# Side-chain changes in a minibinder against archaeal ScpB

A phenylalanine at the end of a helix, with a tyrosine beside it and other phenylalanines nearby, marks this site on the archaeal SMC-Scp complex subunit ScpB. The binder is a helical protein of 77 residues that meets the site with its first and third helices. All structures and binding outcomes here are computed, not measured.

Target sequence: MIMNPRLMVEAVLYASNKPLSIRDISGVLSLPVSDVSKEMKKLIREYGDREISMTIVKIGKRYRMQLKEEYLDIVNAVSEPELTGLELSVMGFIASHPSCRKGDLREKFGEKYHLPLETLKAKKLVHGSKYRNTEILTTGKRFFDYFGIDRSRFGNMVKDVLEDHAGDKIND

Starting binder sequence: MSEEEEEEEEEEEEELKELIAIAVFGVAERKARHPGQDREAVEKLYLENAENAKEENPRLYEVLEKLREKLLDELFD

Modelled complex:
Amino acid sequence: MIMNPRLMVEAVLYASNKPLSIRDISGVLSLPVSDVSKEMKKLIREYGDREISMTIVKIGKRYRMQLKEEYLDIVNAVSEPELTGLELSVMGFIASHPSCRKGDLREKFGEKYHLPLETLKAKKLVHGSKYRNTEILTTGKRFFDYFGIDRSRFGNMVKDVLEDHAGDKIND
Amino acid sequence: MSEEEEEEEEEEEEELKELIAIAVFGVAERKARHPGQDREAVEKLYLENAENAKEENPRLYEVLEKLREKLLDELFD
Repeated sequence: MIMNPRLMVEAVLYASNKPLSIRDISGVLSLPVSDVSKEMKKLIREYGDREISMTIVKIGKRYRMQLKEEYLDIVNAVSEPELTGLELSVMGFIASHPSCRKGDLREKFGEKYHLPLETLKAKKLVHGSKYRNTEILTTGKRFFDYFGIDRSRFGNMVKDVLEDHAGDKIND
Repeated sequence: MSEEEEEEEEEEEEELKELIAIAVFGVAERKARHPGQDREAVEKLYLENAENAKEENPRLYEVLEKLREKLLDELFD
């Protein structure tokens, strides 16, 4: 079966959870960089010429398919993207550490924490409150609705299991 | 127990808490996005994630197995 390269590029953009460069896509599809670049330009023009709810944006040298801004609100209640692995890591760190500060995230994750934290705040999974020259991060008001787990009950479950595990090590 | 061994255990425990949270919230998110999944289907996903950890982090695997029923009770009760 001969696949249309423009549709292959489109499929990769649709499936990706991050912006991709022409080189990234070239590697995934095993197509020359020049072919991917050519097909990307065609795809962007096609999306601009059609009345469609999605768009392809360029962020630096990378490309991402996303909903047009005017449609974000009408789908919010029923279609939320899954959190990325890094977003889950940041969420897990905040949920596991009482009185987590932005500095703690920077120390653990480096500068990569910024976009994940913005996502978690936008979804109301994390709440930030200012305290002097720092920001204290806690689980937000949608945390329980999103995960179905109360933060304090989660903490207690983990604490209990870890205490039982440590108890197994005490007898020496 | 030496102070060095005690500090290493505290660091390992904190890292373990983070890894547990990631594994648990990944499963919880999957259930929330697929509300028709029953307990057996969610348990299968949890076991697959725990098995993936077994080779690289056997301590995480052991703790996840001790957590399994408690977590499923929370998610489905």

Each mutant is made from the running best, initially the starting binder, and compared with it.

## The aromatic patch and its borders

Changing F to G at position 25 has a large predicted consequence for complex formation: a loss. In the binder's first helix, F25 lies against target G92, A95, F143, F147 and F154. The mutant cannot be placed reliably on the target. Glycine probably leaves this greasy patch uncovered and may also loosen the helix.

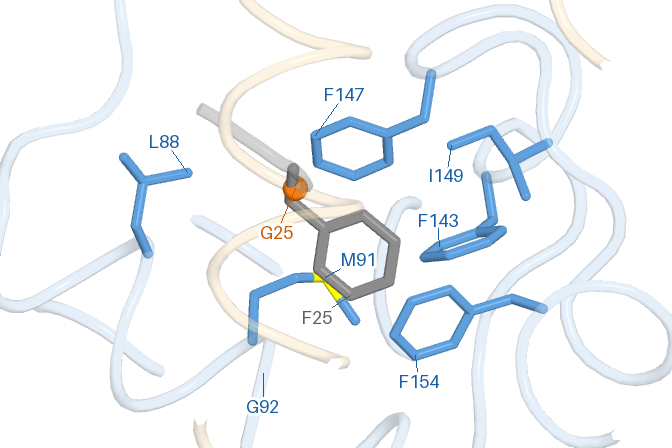
F to G at position 25 near target F143, F147 and F154, with the old side chain gray, the new one orange and target residues blue. Dashes in these pictures mark polar contacts in a single prediction; a bond that most other predictions lack is treated as absent in the text.

Here A to I at position 21 lowers predicted binding. Binder A21 touches target G92 and F154, and isoleucine also reaches A95 and S96. However, binder F25 loses target G92 and binder E29 no longer rests against target Y146, so the larger side chain may disturb its neighbors in this background.

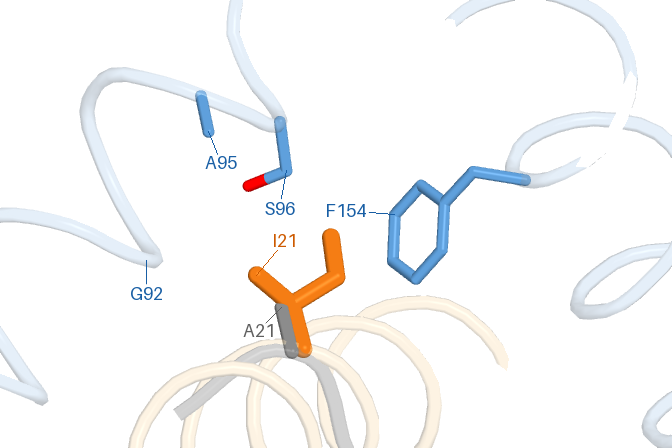
A to I at position 21, with target G92, A95, S96 and F154.

The modelled interface after E to V at position 29 is much less stable. Binder E29 lies along target E82, L83, Y146 and F147, with hydrogen bonds to Y146 and the L83 backbone. The mutant has no dependable bound arrangement, plausibly because valine is short and its side chain cannot form hydrogen bonds.

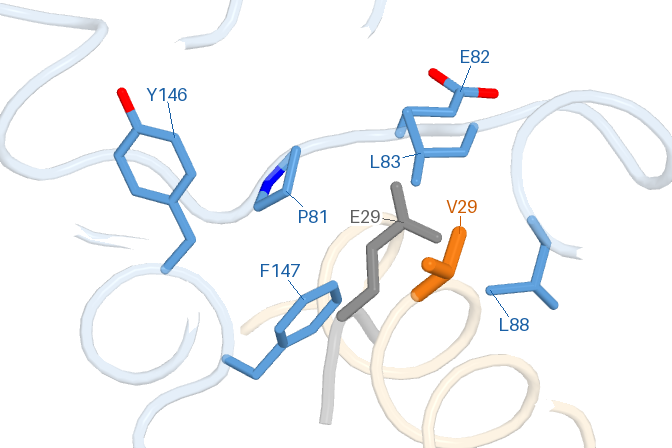
E to V at position 29, with target E82, L83, Y146 and F147.

The mutant with L to V at position 67 is predicted to bind about as well as the running best. From the third helix, binder L67 covers target M157, V158 and V161, whereas valine only grazes V161. New contacts from binder E12 and L16 to target H165 may compensate. The change is not kept.

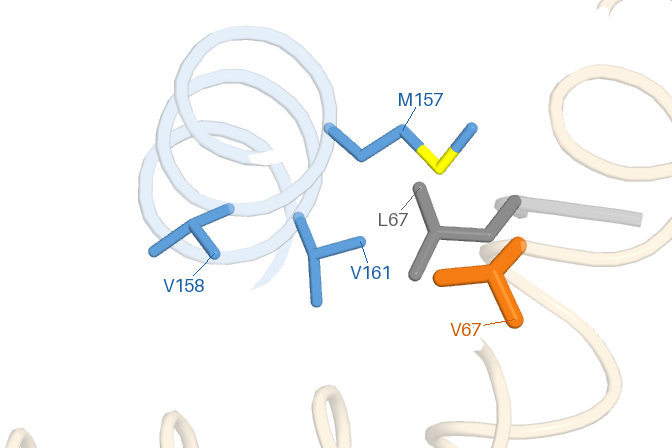
L to V at position 67, with target M157, V158 and V161.

Under E to D at position 18, I to V at position 20 and A to L at position 21, the interface is expected to weaken. Binder D18 keeps the salt bridge to target K108 but no longer reaches F93 or H97. Binder V20 has only a faint hold on target V158, and binder L21 trades target G92 for V158 while keeping F154. The shorter side chains may cost useful packing, but the effects cannot be separated.

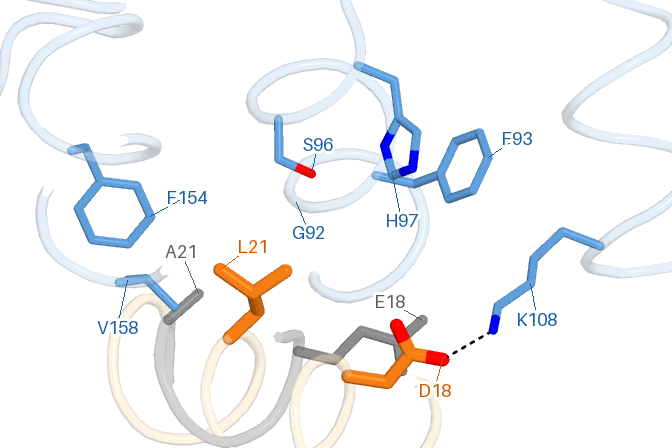
A to L at position 21 and E to D at position 18, with target F93, H97, K108, F154 and V158.

Together, E to Q at position 14, F to L at position 25 and E to Q at position 29 give a predicted gain in complex formation. Binder E14 hardly meets target H97, whereas Q14 forms hydrogen bonds to it and to the S96 backbone. Binder L25 retains the target's F143, F147 and F154, exchanging G92 and A95 for M91. Binder Q29 loses target Y146 but keeps the bond to the L83 backbone, and it removes a negative charge beside target E82. No single change can be credited. All three are carried forward in the new running best.

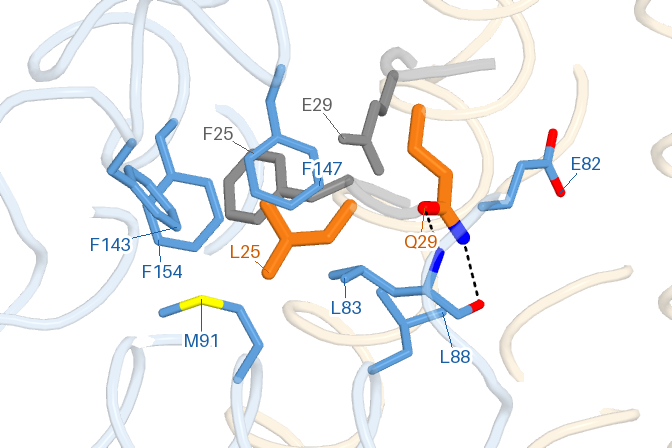
F to L at position 25 and E to Q at position 29, with target E82, L83, M91, F143, F147 and F154.

## The charged rim and the surface beside G92

Here E to M at position 74 keeps predicted binding steady. Binder E74, in the third helix, forms a salt bridge with target R153. Methionine gives this up while retaining a backbone hydrogen bond to R153 and contact with target M157. The salt bridge appears to contribute little, and the running best is unchanged.

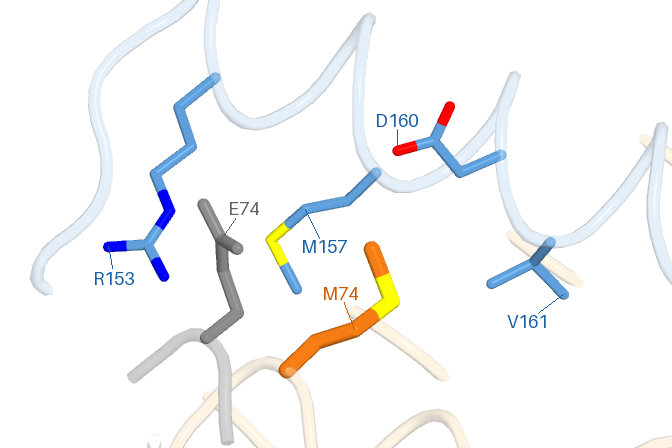
E to M at position 74, with target R153 and M157.

After R to F at position 33, the computed interface is less stable. Binder R33 rests against target E80 and E82, and phenylalanine keeps these and adds Y146. The contacts alone do not explain the loss, although a positive charge probably suits this acidic loop better than a ring does.

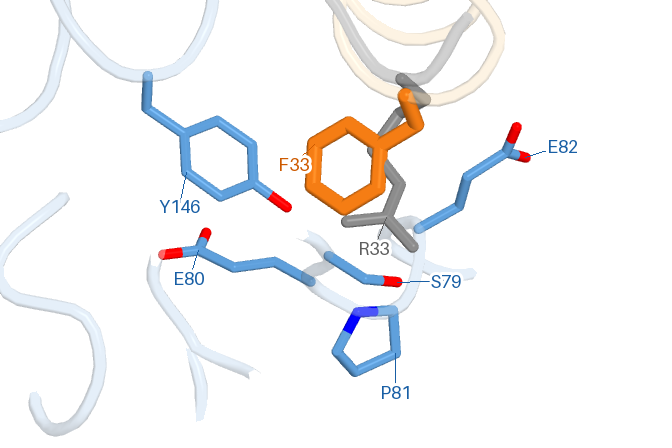
R to F at position 33, with target E80, E82 and Y146.

The mutant with A to I at position 21, now made in the L25 background, is predicted to bind better. Binder A21 touches only target F154, and isoleucine adds A95 and S96. The same change was unfavorable earlier. One reading is that replacing binder F25, which also occupied target A95, has made room, although positions 14 and 29 differ too. I21 joins the running best.

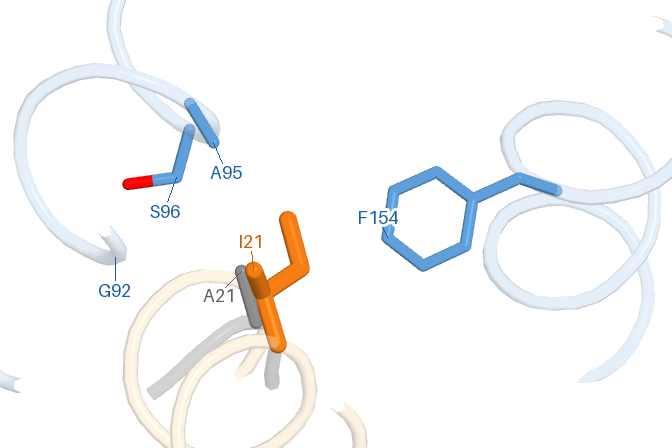
A to I at position 21, with target A95, S96 and F154.

Under R to F at position 33, the modelled interface of this newer design becomes much weaker. Binder R33 now forms hydrogen bonds to the backbones of target E80 and Y146. Phenylalanine stays near both residues but loses those bonds and the contact with target P81, which probably accounts for much of the drop.

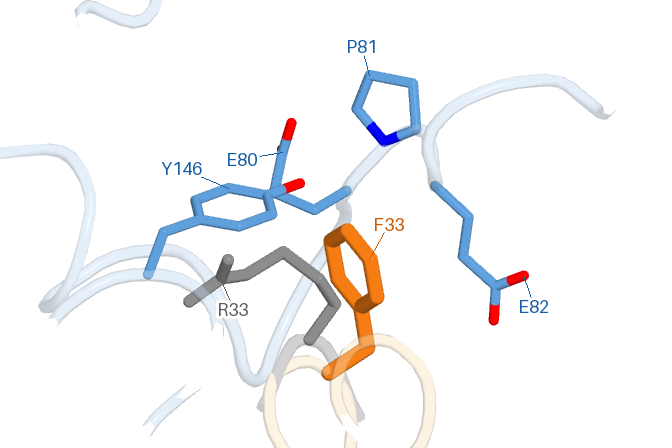
R to F at position 33, with target E80, P81, E82 and Y146.

Changing E to M at position 74 in the I21 background brings a predicted gain. In this model, binder E74 pairs with target R153 and bonds to the D150 backbone, but also lies close to the negative charge of D150. Methionine removes that repulsion and settles among target I149, R153, F154 and M157. The earlier, neutral mutant had neither that repulsion to relieve nor the I149 and F154 contacts, which may explain the difference. M74 is carried forward.

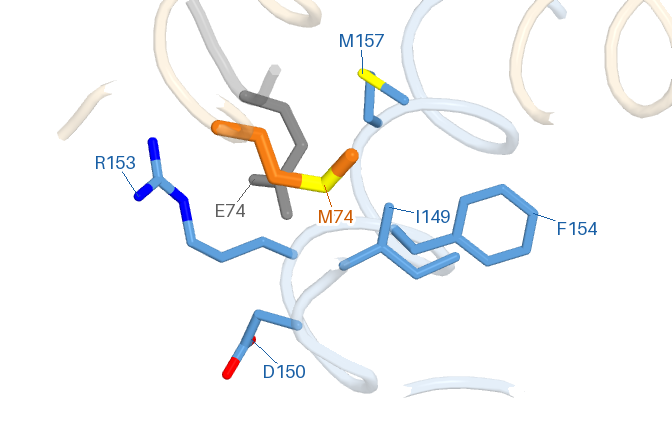
E to M at position 74, with target I149, D150, R153, F154 and M157.

## The target helix from L162 to K169

Here E to F at position 9 leaves predicted binding level. Binder E9, early in the first helix, has no lasting contact with the target. Phenylalanine reaches target A166 and K169, while binder V24 loses target M157. Added contact at this edge seems to be worth little, and the change is not kept.

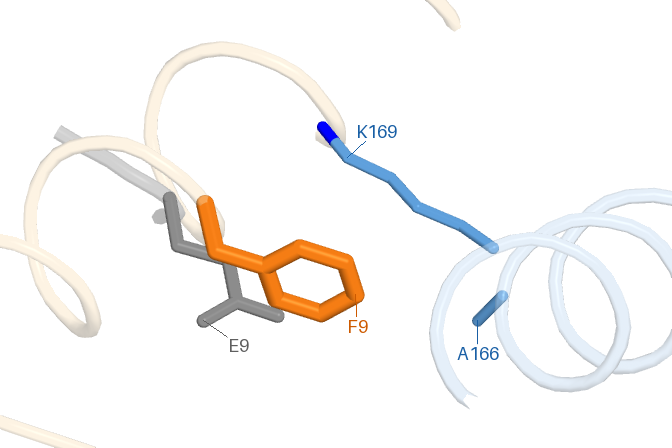
E to F at position 9, with target A166 and K169.

The interface after E to Y at position 13 is modelled as about as stable as before. Binder E13 only brushes target L162, and tyrosine sits against it more fully. Elsewhere, binder K66 gains a salt bridge to target D164 and binder R59 loses its hydrogen bond to target H165. These shifts may cancel, and the running best stands.

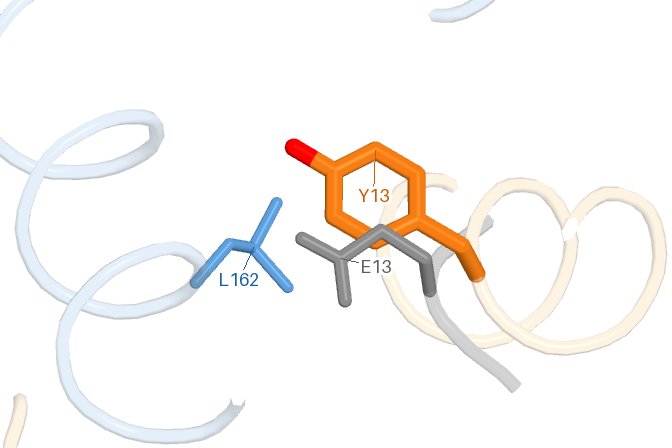
E to Y at position 13, with target L162.

## The acidic loop and the pocket at F154

The mutant with E to D at position 13, R to K at position 33 and E to A at position 40 is predicted to bind worse. Binder position 13 remains marginal to target L162, and position 40, in the second helix, makes no sustained target contact either way. Binder K33 bonds to the backbone of target E80 but lacks arginine's E80 salt bridge, P81 contact and bond to the Y146 backbone. Lysine is the likeliest cause, though it is not tested alone.

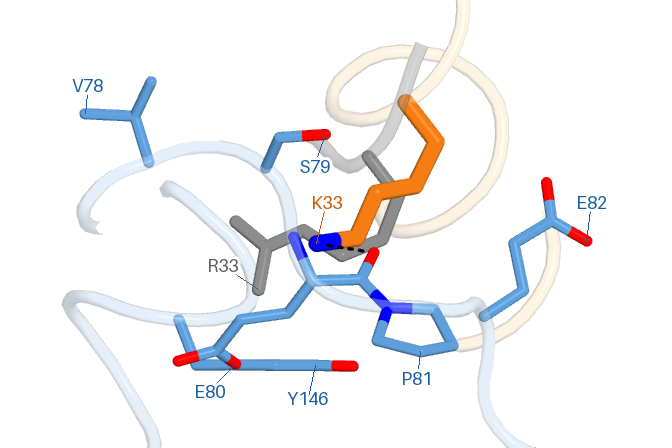
R to K at position 33, with target E80, P81, E82 and Y146.

Under R to F at position 33, the interface of the M74 design is expected to weaken. The ring touches target E82 and Y146 but gives up arginine's salt bridge to E80 and its bond to the Y146 backbone. Binder R30 also loses its salt bridge to target E82. Across these backgrounds, the loop appears to prefer a long, charged hydrogen-bond donor.

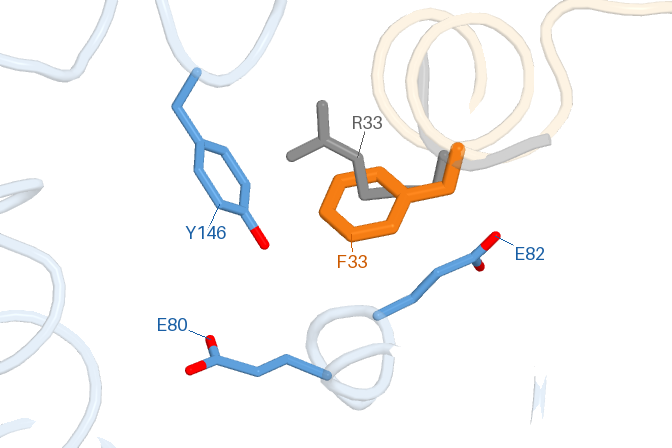
R to F at position 33, with target E80, E82 and Y146.

Combining R to A at position 30, E to L at position 48 and M to Y at position 74 produces a large predicted loss in complex formation. Binder A30 cannot form the salt bridge to target E82, and position 48 has no persistent target contact before or after. Binder Y74 keeps target M157 but loses I149, R153 and F154. Two separate parts of the interface lose contacts, so the cost cannot be assigned to one change.

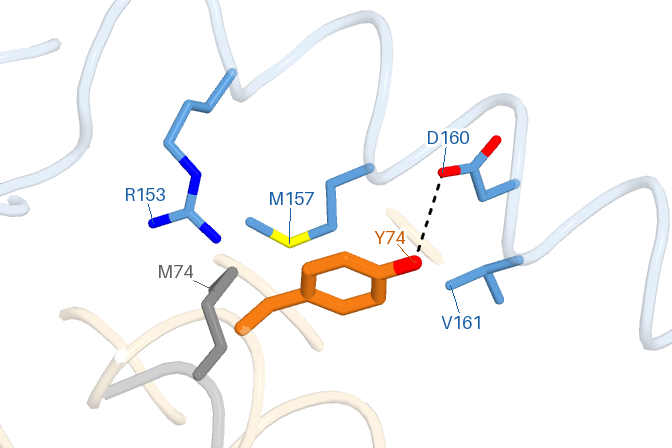
M to Y at position 74, with target R153 and M157.

Here M to Y at position 74, made alone, lowers predicted binding. Tyrosine retains target I149, R153 and M157 and adds a hydrogen bond to the D150 backbone, but it misses F154. Flexible methionine probably fits this pocket better than a rigid ring. The milder loss suggests that the other changes also contributed in the preceding mutant.

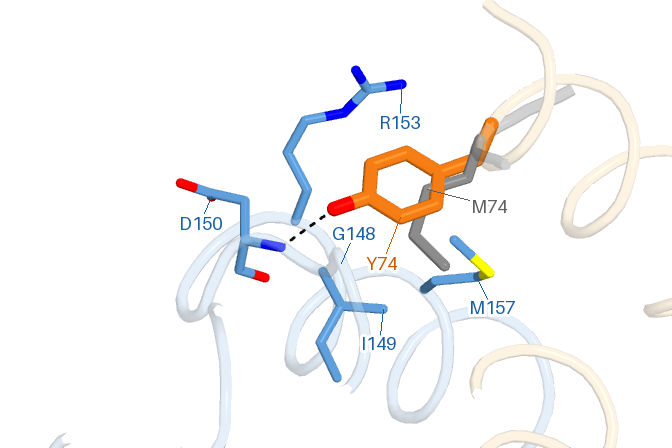
M to Y at position 74, with target I149, D150, R153 and M157.

## What the target favors

The best design overall carries Q14, I21, L25, Q29 and M74. Its interface is modelled with confidence, and its predicted binding is far better than that of the starting binder.

Final binder sequence: MSEEEEEEEEEEEQELKELIIIAVLGVAQRKARHPGQDREAVEKLYLENAENAKEENPRLYEVLEKLREKLLDMLFD

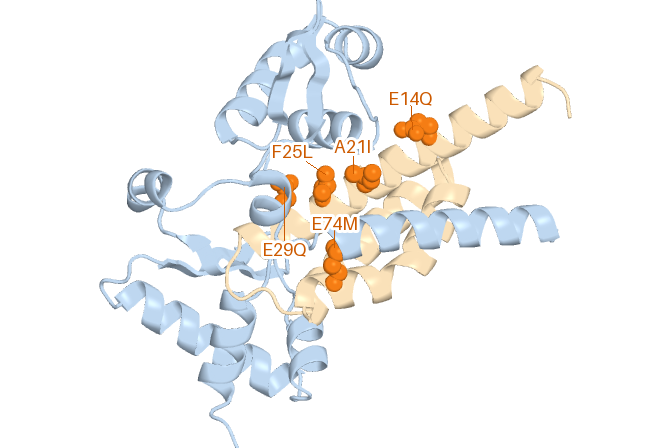
The final complex, with the target pale blue, the binder pale orange and the side chains that differ from the start as orange spheres.

The predictions favor a hydrophobic center of well-fitted side chains. Binder position 25 needs nonpolar bulk against target F143 and F147, and leucine is sufficient. Isoleucine at position 21 covers target A95, S96 and F154, but helps only in the background containing L25. With I21 present, methionine at position 74 suits the pocket formed by target I149, F154 and M157.

Around this center, the models prefer long polar side chains: glutamine at binder position 29 for the target L83 backbone, and arginine at position 33 for target E80 and Y146. Binder Q14, bonded to target S96 and H97, and binder E18 and R30, paired with target K108 and E82, are also worth keeping, although none is tested alone.

The predictions argue against glycine at binder position 25, valine at 29, phenylalanine and probably lysine at 33, and tyrosine at 74. Aromatic residues at the outlying positions 9 and 13 add contact without a predicted benefit.